A binding site built largely from loops poses a particular chemical problem: an antibody must cover greasy side chains without stranding the polar backbone between them. The target here is a peptidase S74 domain-containing protein from Fusobacterium, possibly a single domain of it. All structures and binding effects are computed, and no binder has been made or tested.

Target: MSTLAYIYNKNLEVIGIPYILGEMEFKENPAKFYPSWNGSEMYYSFKKIEHPILDNGVLREKTRGELILLNNRLDLLRNGEYAKDGKIIYVEAPKDLLRPNWNRELNIWEEGMKKAELIEIRKNKILEYYKLEDEKRILEGSKFPIDEEIKAITERMAILEVDINNLQEKIKAL

Starting antibody Fv: VH: EVQLLESGGGLVQPGGSLRLSCAASGFTSSDDEMSWVRQAPGKGLEWVSAIIGEVNVTYYADSVKGRFTISRDNSKNTLYLQMNSLRAEDTAVYYCAKPLDIKTLRFFWGQGTLVTVSS VL: DIQMTQSPSSLSASVGDRVTITCRASQSISSVLNWYQQKPGKAPKLLIYAASSLESGVPSRFSGSGSGTDFTLTISSLQPEDFATYYCQQALGNKWTFGQGTKVEIK

Predicted complex (target, then binder):
Amino acid sequence: MSTLAYIYNKNLEVIGIPYILGEMEFKENPAKFYPSWNGSEMYYSFKKIEHPILDNGVLREKTRGELILLNNRLDLLRNGEYAKDGKIIYVEAPKDLLRPNWNRELNIWEEGMKKAELIEIRKNKILEYYKLEDEKRILEGSKFPIDEEIKAITERMAILEVDINNLQEKIKAL
Amino acid sequence: EVQLLESGGGLVQPGGSLRLSCAASGFTSSDDEMSWVRQAPGKGLEWVSAIIGEVNVTYYADSVKGRFTISRDNSKNTLYLQMNSLRAEDTAVYYCAKPLDIKTLRFFWGQGTLVTVSS
Amino acid sequence: DIQMTQSPSSLSASVGDRVTITCRASQSISSVLNWYQQKPGKAPKLLIYAASSLESGVPSRFSGSGSGTDFTLTISSLQPEDFATYYCQQALGNKWTFGQGTKVEIK
């Protein structure tokens, strides 16, 4: 089947789109298909390069970073990224966010959980805490050996207490 | 949709000059190749010239090289053919053509303009 | 330059006939070949592109075949509106070359 070659000048502008027999045939003798071919002043590709750049004399497509930094394509930034001083800066989301949400205007991570959602989560943890407290009390009165289960309940209750208090502080800050 | 309309044909004496125009309307691209093809009365089709790319690289048939100049004005979507030192054998209907789509060989043609070179 | 040799130069046929027109390239052009129909006073009309692909709105009685150097346009059952001149065109590289044409006339 027929194939196209895209011919670029030194300014990386398209100056020809010859039909060719194939990629190998073009590489072996570009002038057969493009008589004005000059390998010292021209470049080629077998696909249209939409945003061309030379990388040590080799024609290629610009990377996402190059499009952002050289072409001001800020729409290509990912969450947690912003451009500053010719670099793309990555900001890692804080571990204490339950639903990390990127604020593009301020270039910071924010809590995406709403106050009502945080209250419901906290309520469920409080309910679990007191259920375990009741279970622990019953097991502490047992005449059968169950110390490992009491220890596991006590450890879970300690984790819940920390979670409940941390959620209270987060809700108060909203 | 692309439409091509040639103009500027007429009667001219040998040695004279004439400029043809081809107005393109609808979608165009600076990468597009545009071509002139002619047909002498009762004869076949003969490729004349092409222009391509953002810097308007030009190509000519040997029969017209040095006498004809292809150009275009992308701001007006208009292709031109400046014909100098005209000869009787340049008498023909001149068509302009362009591809409908870069990925295919689907060329779209204008209706042609007649150039007559005669004393 | 790539030479296109079209055969025959003319033919006479009746409505309903099967008509075959050939084109030979002086070197391989892969499938980079078009077929056109032209009626007097009109611009060429594209029939077949890329050797075998039927252009939109062209009746299915037209077909193209071939690759490399030898190409064929076939009209399976000639109709009154098919009496015209037919051209092949190669577009390999940056130049076009046309066959000299085949005039199909009513017998």
């Amino acid at each position: 089947m027929s194939t196209l070659a895209y011919i670029y000048n030194k300014n990386l502008e398209v100056i020809g789109i010859p039909y060719i027999l194939g990629e190998m045939e073009f590489k072996e003798n570009p002038a057969k298909f493009y008589p004005s071919w000059n390998g010292s002043e021209m470049y080629y590709s077998f696909k249209k390069i939409e945003h061309p750049i030379l990388d040590n004399g080799v024609l290629r497509e610009k990377t996402r970073g190059e499009l952002i930094l050289l072409n001001n394509r800020l729409d290509l930034l990912r969450n947690g990224e912003y451009a500053k001083d010719g670099k793309i800066i990555y900001v890692e989301a804080p571990k204490d966010l339950l639903r990390p949400n990127w604020n593009r205007e301020l270039n910071i991570w924010e809590e995406g959980m709403k106050k009502a959602e945080l209250i419901e989560i906290r309520k469920n943890k409080i309910l679990e805490y007191y259920k375990l407290e009741d279970e622990k009390r019953i097991l502490e009165g047992s005449k059968f050996p169950i110390d490992e289960e009491i220890k596991a309940i006590t450890e879970r209750m300690a984790i819940l207490e920390v979670d409940i208090n941390n959620l209270q502080e987060k809700i108060k800050a909203l | 949709e692309v439409q091509l309309l040639e103009s500027g044909g007429g009667l001219v004496q040998p040695g004279g000059s004439l400029r043809l125009s081809c107005a393109a309307s609808g979608f165009t691209s600076s990468d597009d190749e545009m071509s002139w093809v002619r047909q002498a009365p009762g004869k076949g089709l003969e490729w004349v010239s092409a222009i391509i790319g953002e810097v308007n690289v030009t190509y000519y048939a040997d029969s017209v090289k040095g006498r004809f100049t292809i150009s275009r004005d992308n701001s007006k979507n208009t292709l031109y053919l400046q014909m100098n030192s005209l000869r009787a054998e340049d008498t023909a209907v001149y068509y302009c053509a362009k591809p409908l789509d870069i990925k295919t060989l689907r060329f779209f043609w204008g209706q042609g303009t007649l150039v007559t070179v005669s004393s | 330059d790539i030479q296109m040799t079209q055969s025959p130069s003319s033919l006479s046929a009746s409505v309903g006939d099967r008509v075959t027109i050939t084109c030979r390239a002086s070197q391989s052009i892969s499938s980079v070949l078009n077929w056109y129909q032209q009626k007097p006073g009109k611009a060429p009309k594209l029939l077949i592109y890329a050797a075998s692909s039927l252009e939109s709105g062209v009746p299915s009685r037209f077909s193209g075949s071939g690759s490399g150097t030898d190409f064929t346009l076939t009209i399976s059952s000639l109709q009154p509106e098919d009496f015209a001149t037919y051209y092949c065109q190669q577009a390999l590289g940056n130049k076009w070359t046309f066959g000299q044409g085949t005039k199909v006339e009513i017998k």

Numbering is sequential along each chain, and binder residues are marked heavy or light. Each mutant is compared with the template, the best design so far. The first template is the starting Fv, which has no reliable pose on the target.

## Mutant 1

The short version for heavy V55I + T104W: worse predicted binding. Both substitutions add hydrophobic bulk, in CDR-H2 and CDR-H3 respectively, but the pose remains uncertain, so contacts cannot explain the result.

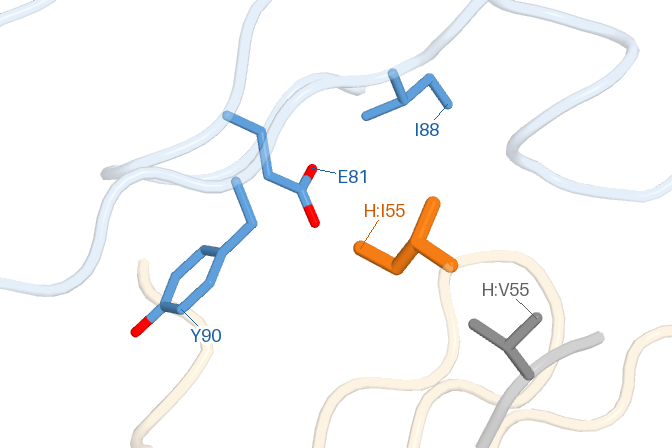
Heavy V55I near target E81, I88 and Y90, with the template overlaid on the mutant pose (old side chain gray, new orange, target residues blue). Only one of the repeated predictions is pictured each time, with dashes for its possible hydrogen bonds; the description keeps to bonds found in a majority of the models.

## Mutant 2

Light S30G + N94T, placed in the template, seems unfavorable to predicted binding. CDR-L1 loses a hydroxyl and CDR-L3 trades an amide for a branched alcohol, with no dependable contacts before or after.

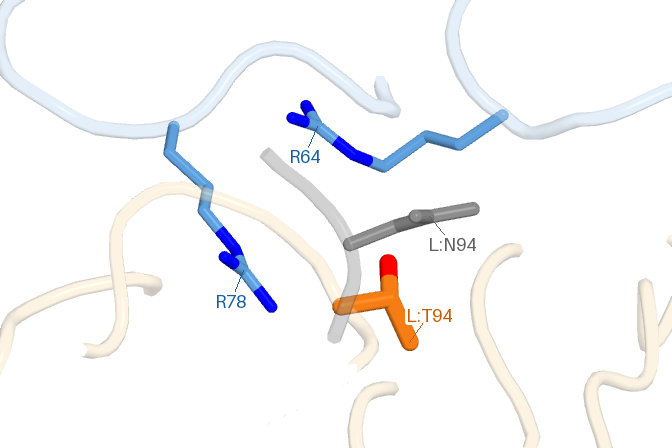
Light N94T with target R64 and R78, template overlaid on the mutant pose.

## Mutant 3

The computed binding call for heavy I52F + light G93Y is a loss. Aromatic rings enter CDR-H2 and CDR-L3, the latter replacing a flexible glycine, yet the Fv still finds no definite placement.

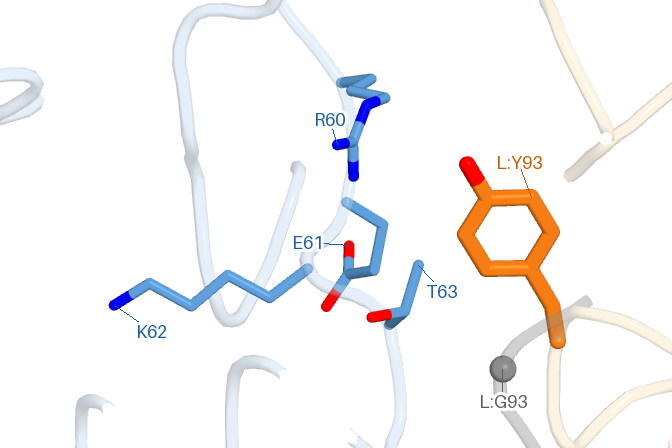
Light G93Y with target R60, E61, K62 and T63, template overlaid.

## Mutant 4

Our calculations indicate that light S28I + S30L disfavors complex formation. Two small polar CDR-L1 residues become aliphatic, and the greasier loop yields no trustworthy pose.

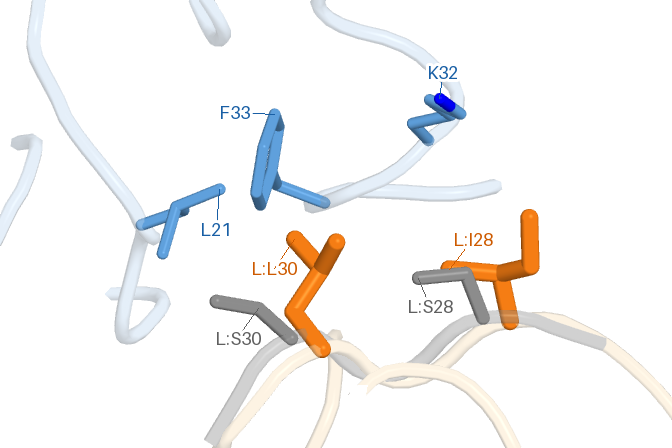
Light S28I + S30L with target L21, K32 and F33, template overlaid.

## Mutant 5

The short version for heavy T104G + L105F: binding is expected to be weaker. CDR-H3 gains flexibility beside a new aromatic ring, but its position on the target stays unresolved.

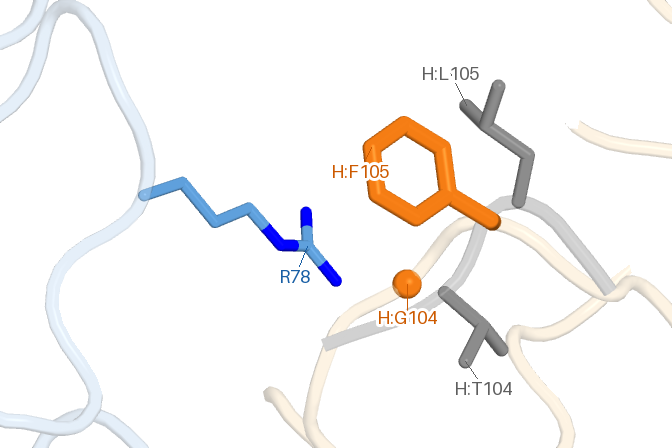
Heavy T104G + L105F with target R78, template overlaid.

## Mutant 6

Light A91D + G93I appears unfavorable to binding in the model. It adds a negative charge and a branched side chain to CDR-L3, and neither has an identifiable partner.

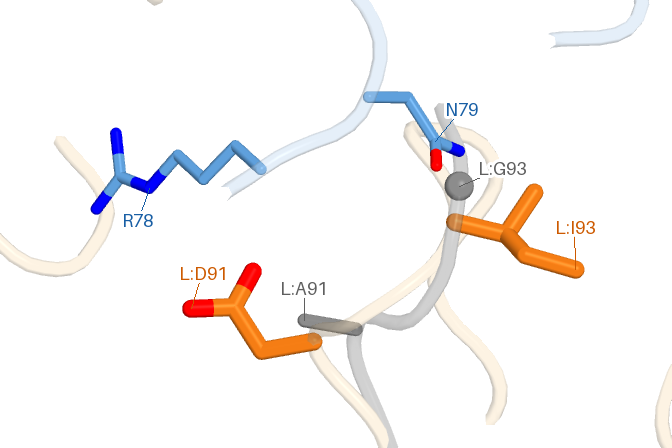
Light A91D + G93I with target R78 and N79, template overlaid.

## Mutant 7

For heavy D31R + I52F, the predicted call is a loss. A charge reverses in CDR-H1 and CDR-H2 gains a ring, without a credible pose. Both mutants bearing heavy F52 fare worse, though neither isolates it.

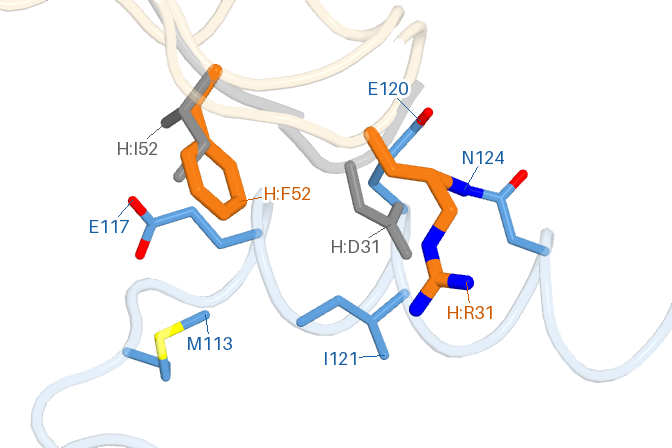
Heavy D31R + I52F with target M113, E117, E120, I121 and N124, template overlaid.

## Mutant 8

Calculations indicate that heavy D31N + light S30L works against complex formation. CDR-H1 loses a charge and CDR-L1 gains a leucine, but the docking is too uncertain to blame either.

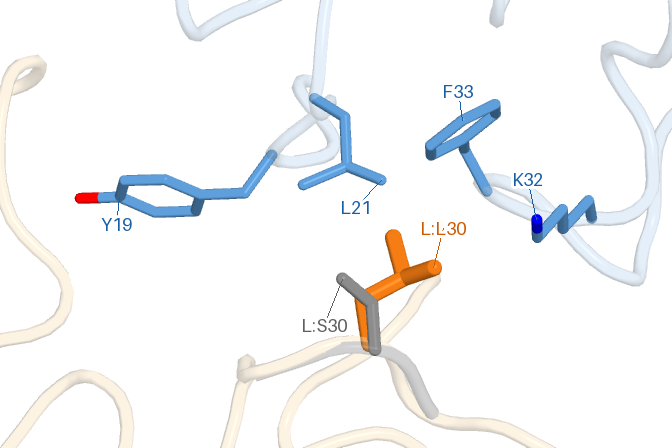
Light S30L with target Y19, L21, K32 and F33, template overlaid.

## Mutant 9

In short, heavy T104V + light N94P is predicted to weaken binding. Valine removes a CDR-H3 hydroxyl while keeping the shape, and proline constrains CDR-L3. No reliable contacts account for the decline.

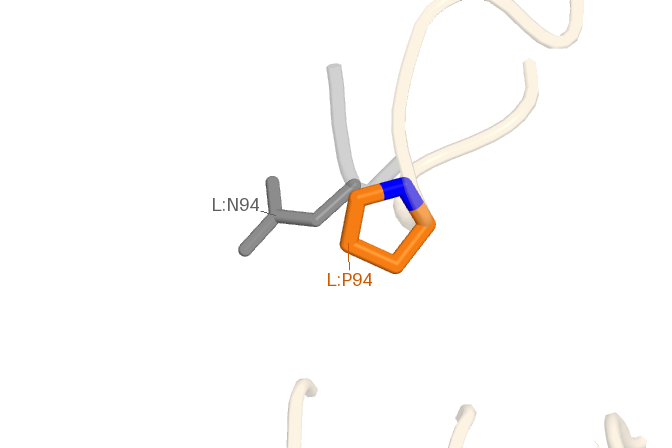
Light N94P, template overlaid, with no target residue close enough to draw.

## Mutant 10

It seems that heavy G53D + light A91N is unfavorable to modelled binding. Larger polar groups replace small residues in CDR-H2 and CDR-L3, and the binding mode remains undefined.

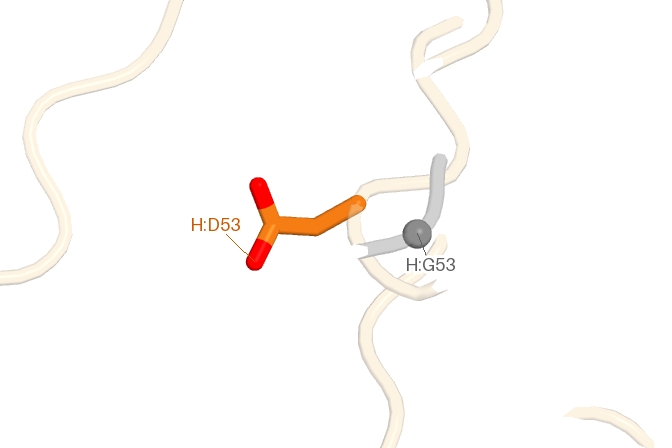
Heavy G53D, template overlaid, with no target residue within drawing range.

## Mutant 11

The predicted binding call for light I29Y + S31I is a loss. Both substitutions enlarge CDR-L1 without settling the pose, so the cause is unclear. The starting Fv remains the template.

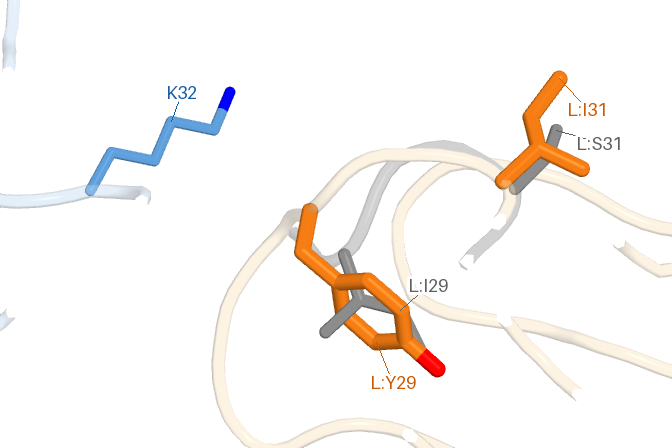
Light I29Y + S31I with target K32, template overlaid.

## Mutant 12

Our calculations indicate that heavy F107Y + light S30G favors complex formation, and the mutant becomes the template. A defined pose now emerges. Heavy Y107, in CDR-H3, hydrogen-bonds to target Y19, while light G30 only grazes target L21.

Tyrosine keeps the phenylalanine ring and adds a hydroxyl, a plausible match for a target residue that is itself both aromatic and polar. Light S30G also appears in the unfavorable mutant 2, which points tentatively to the tyrosine, but neither substitution is tested alone.

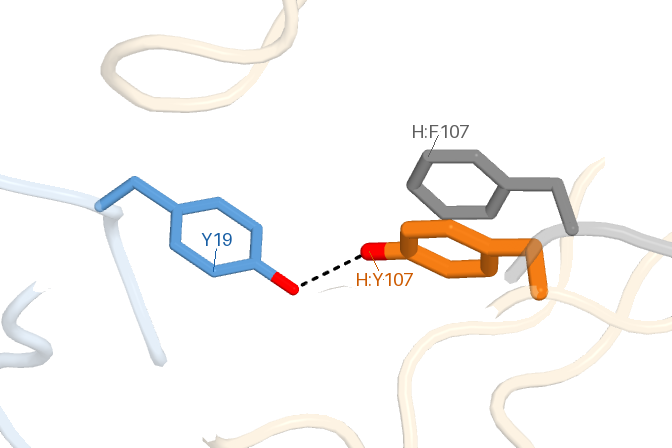
Heavy F107Y with target Y19.

## Mutant 13

The short version for heavy I52P + V55Y: much worse predicted binding. In the template, heavy I52 rests on target G16 and heavy V55 lies against target E13 and I15. The mutant loses the defined pose altogether. Proline may distort CDR-H2, or tyrosine may be too large for this close approach to the target backbone. The template is retained.

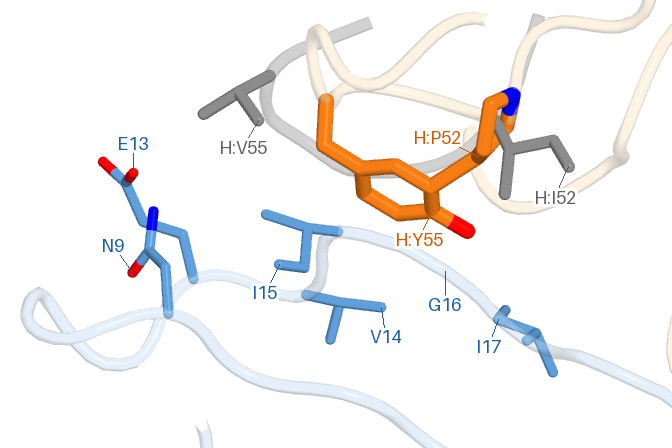
Heavy I52P + V55Y with target N9, E13, V14, I15, G16 and I17.

## Mutant 14

Heavy I52Q + light N94T seems favorable to predicted binding, and both substitutions are carried forward. Heavy Q52 preserves the isoleucine's contact with target G16, extends it to I17 and hydrogen-bonds to the I17 backbone. Glutamine plausibly suits this loop because its methylenes can pack while its amide satisfies a backbone group.

Light N94 only brushes target P18, F33, Y34 and P35, whereas light T94 sits against target Y34, a reasonable partner for its methyl group. The two contributions cannot be separated. Light S30G and N94T, unfavorable together in the starting Fv, now coexist in the template, which suggests that context matters.

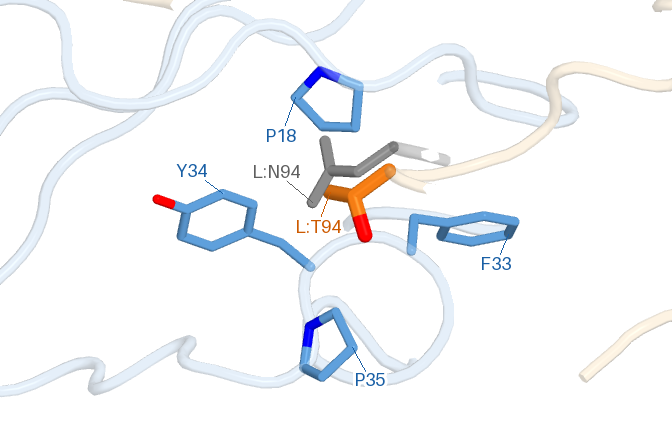
Light N94T with target P18, F33, Y34 and P35.

## Mutant 15

The computed binding call for heavy Y59V + P99I is a gain, making this the new template. In CDR-H2, heavy Y59 makes only glancing contact with target I15 and Y34, and the valine has no persistent contact. In CDR-H3, heavy P99 has no stable target partner, but the isoleucine packs against target Y19, supplying aliphatic surface for the ring.

The pose also shifts. Heavy E33 now packs against and hydrogen-bonds to target Y19. Heavy E54 gives up its hydrogen bonds to the target V14 backbone and replaces heavy D31 as the salt-bridge partner of target K48. The gain may reflect fuller enclosure of target Y19, although it cannot be assigned to either substitution.

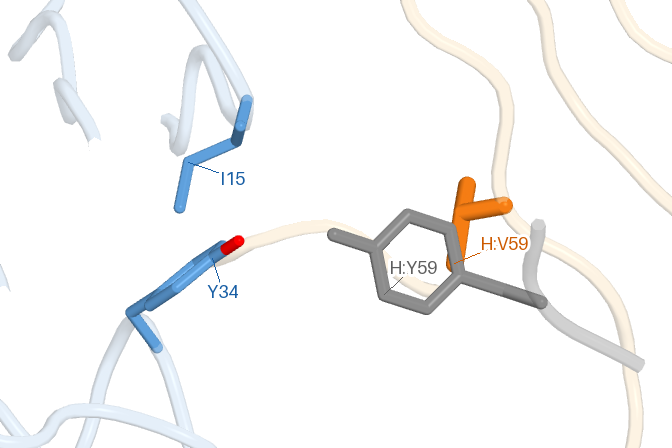
Heavy Y59V with target I15 and Y34.

## Mutant 16

Our calculations indicate that heavy V57I + light T94Y strongly disfavors complex formation. In the template, heavy V57 of CDR-H2 nestles against target V14, I15 and I17, and light T94 against target P18 and Y34. Both substitutions enlarge residues that are already packed, and no reliable pose survives. Crowding at either position is a plausible cause, and neither substitution is kept.

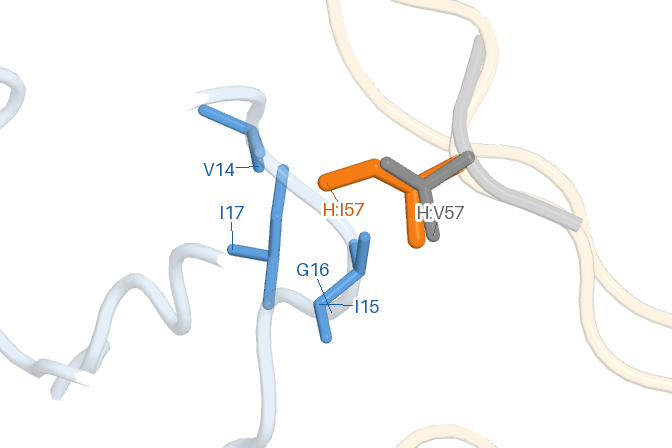
Heavy V57I with target V14, I15, G16 and I17, the mutant overlaid on the template pose.

## Final design

The best design is mutant 15, which carries heavy I52Q + Y59V + P99I + F107Y and light S30G + N94T. Its predicted binding is far better than that of the starting Fv, and its interface is modelled with moderate confidence.

Final Fv: VH: EVQLLESGGGLVQPGGSLRLSCAASGFTSSDDEMSWVRQAPGKGLEWVSAIQGEVNVTVYADSVKGRFTISRDNSKNTLYLQMNSLRAEDTAVYYCAKILDIKTLRYFWGQGTLVTVSS VL: DIQMTQSPSSLSASVGDRVTITCRASQSIGSVLNWYQQKPGKAPKLLIYAASSLESGVPSRFSGSGSGTDFTLTISSLQPEDFATYYCQQALGTKWTFGQGTKVEIK

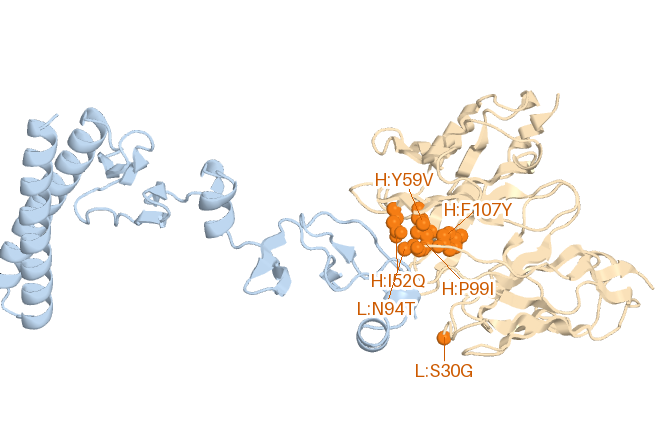
The final complex, with the target pale blue, the binder pale orange and the substituted side chains as orange spheres.

## What the target wants

The predictions favor a binder that surrounds target Y19 with both nonpolar and hydrogen-bonding groups. Aliphatic heavy I99, I102 and L105 and light L92 pack against it, heavy E33 hydrogen-bonds to it, and light G93 pairs with its backbone. The hydrogen bond from heavy Y107 accompanies the first defined pose but is not among the final contacts.

Along target V14 to I17, the models favor compact valines at heavy 55 and 57 and an amide at heavy 52 that reaches the backbone. A small threonine at light 94 fits target P18 and Y34. An acid at heavy 54 pairs with target K48, though it also lies near the like-charged target E50. At the edges, heavy I102 and K103 bond through backbone to target S2, and light Q27 and S28 engage target K32.

The predictions argue against added bulk at heavy 55 and 57 or light 94, and against proline at heavy 52, with the caveat that each is tried only alongside another substitution. Adding hydrophobic bulk to an Fv that lacks a defined pose brings no predicted benefit in these mutants.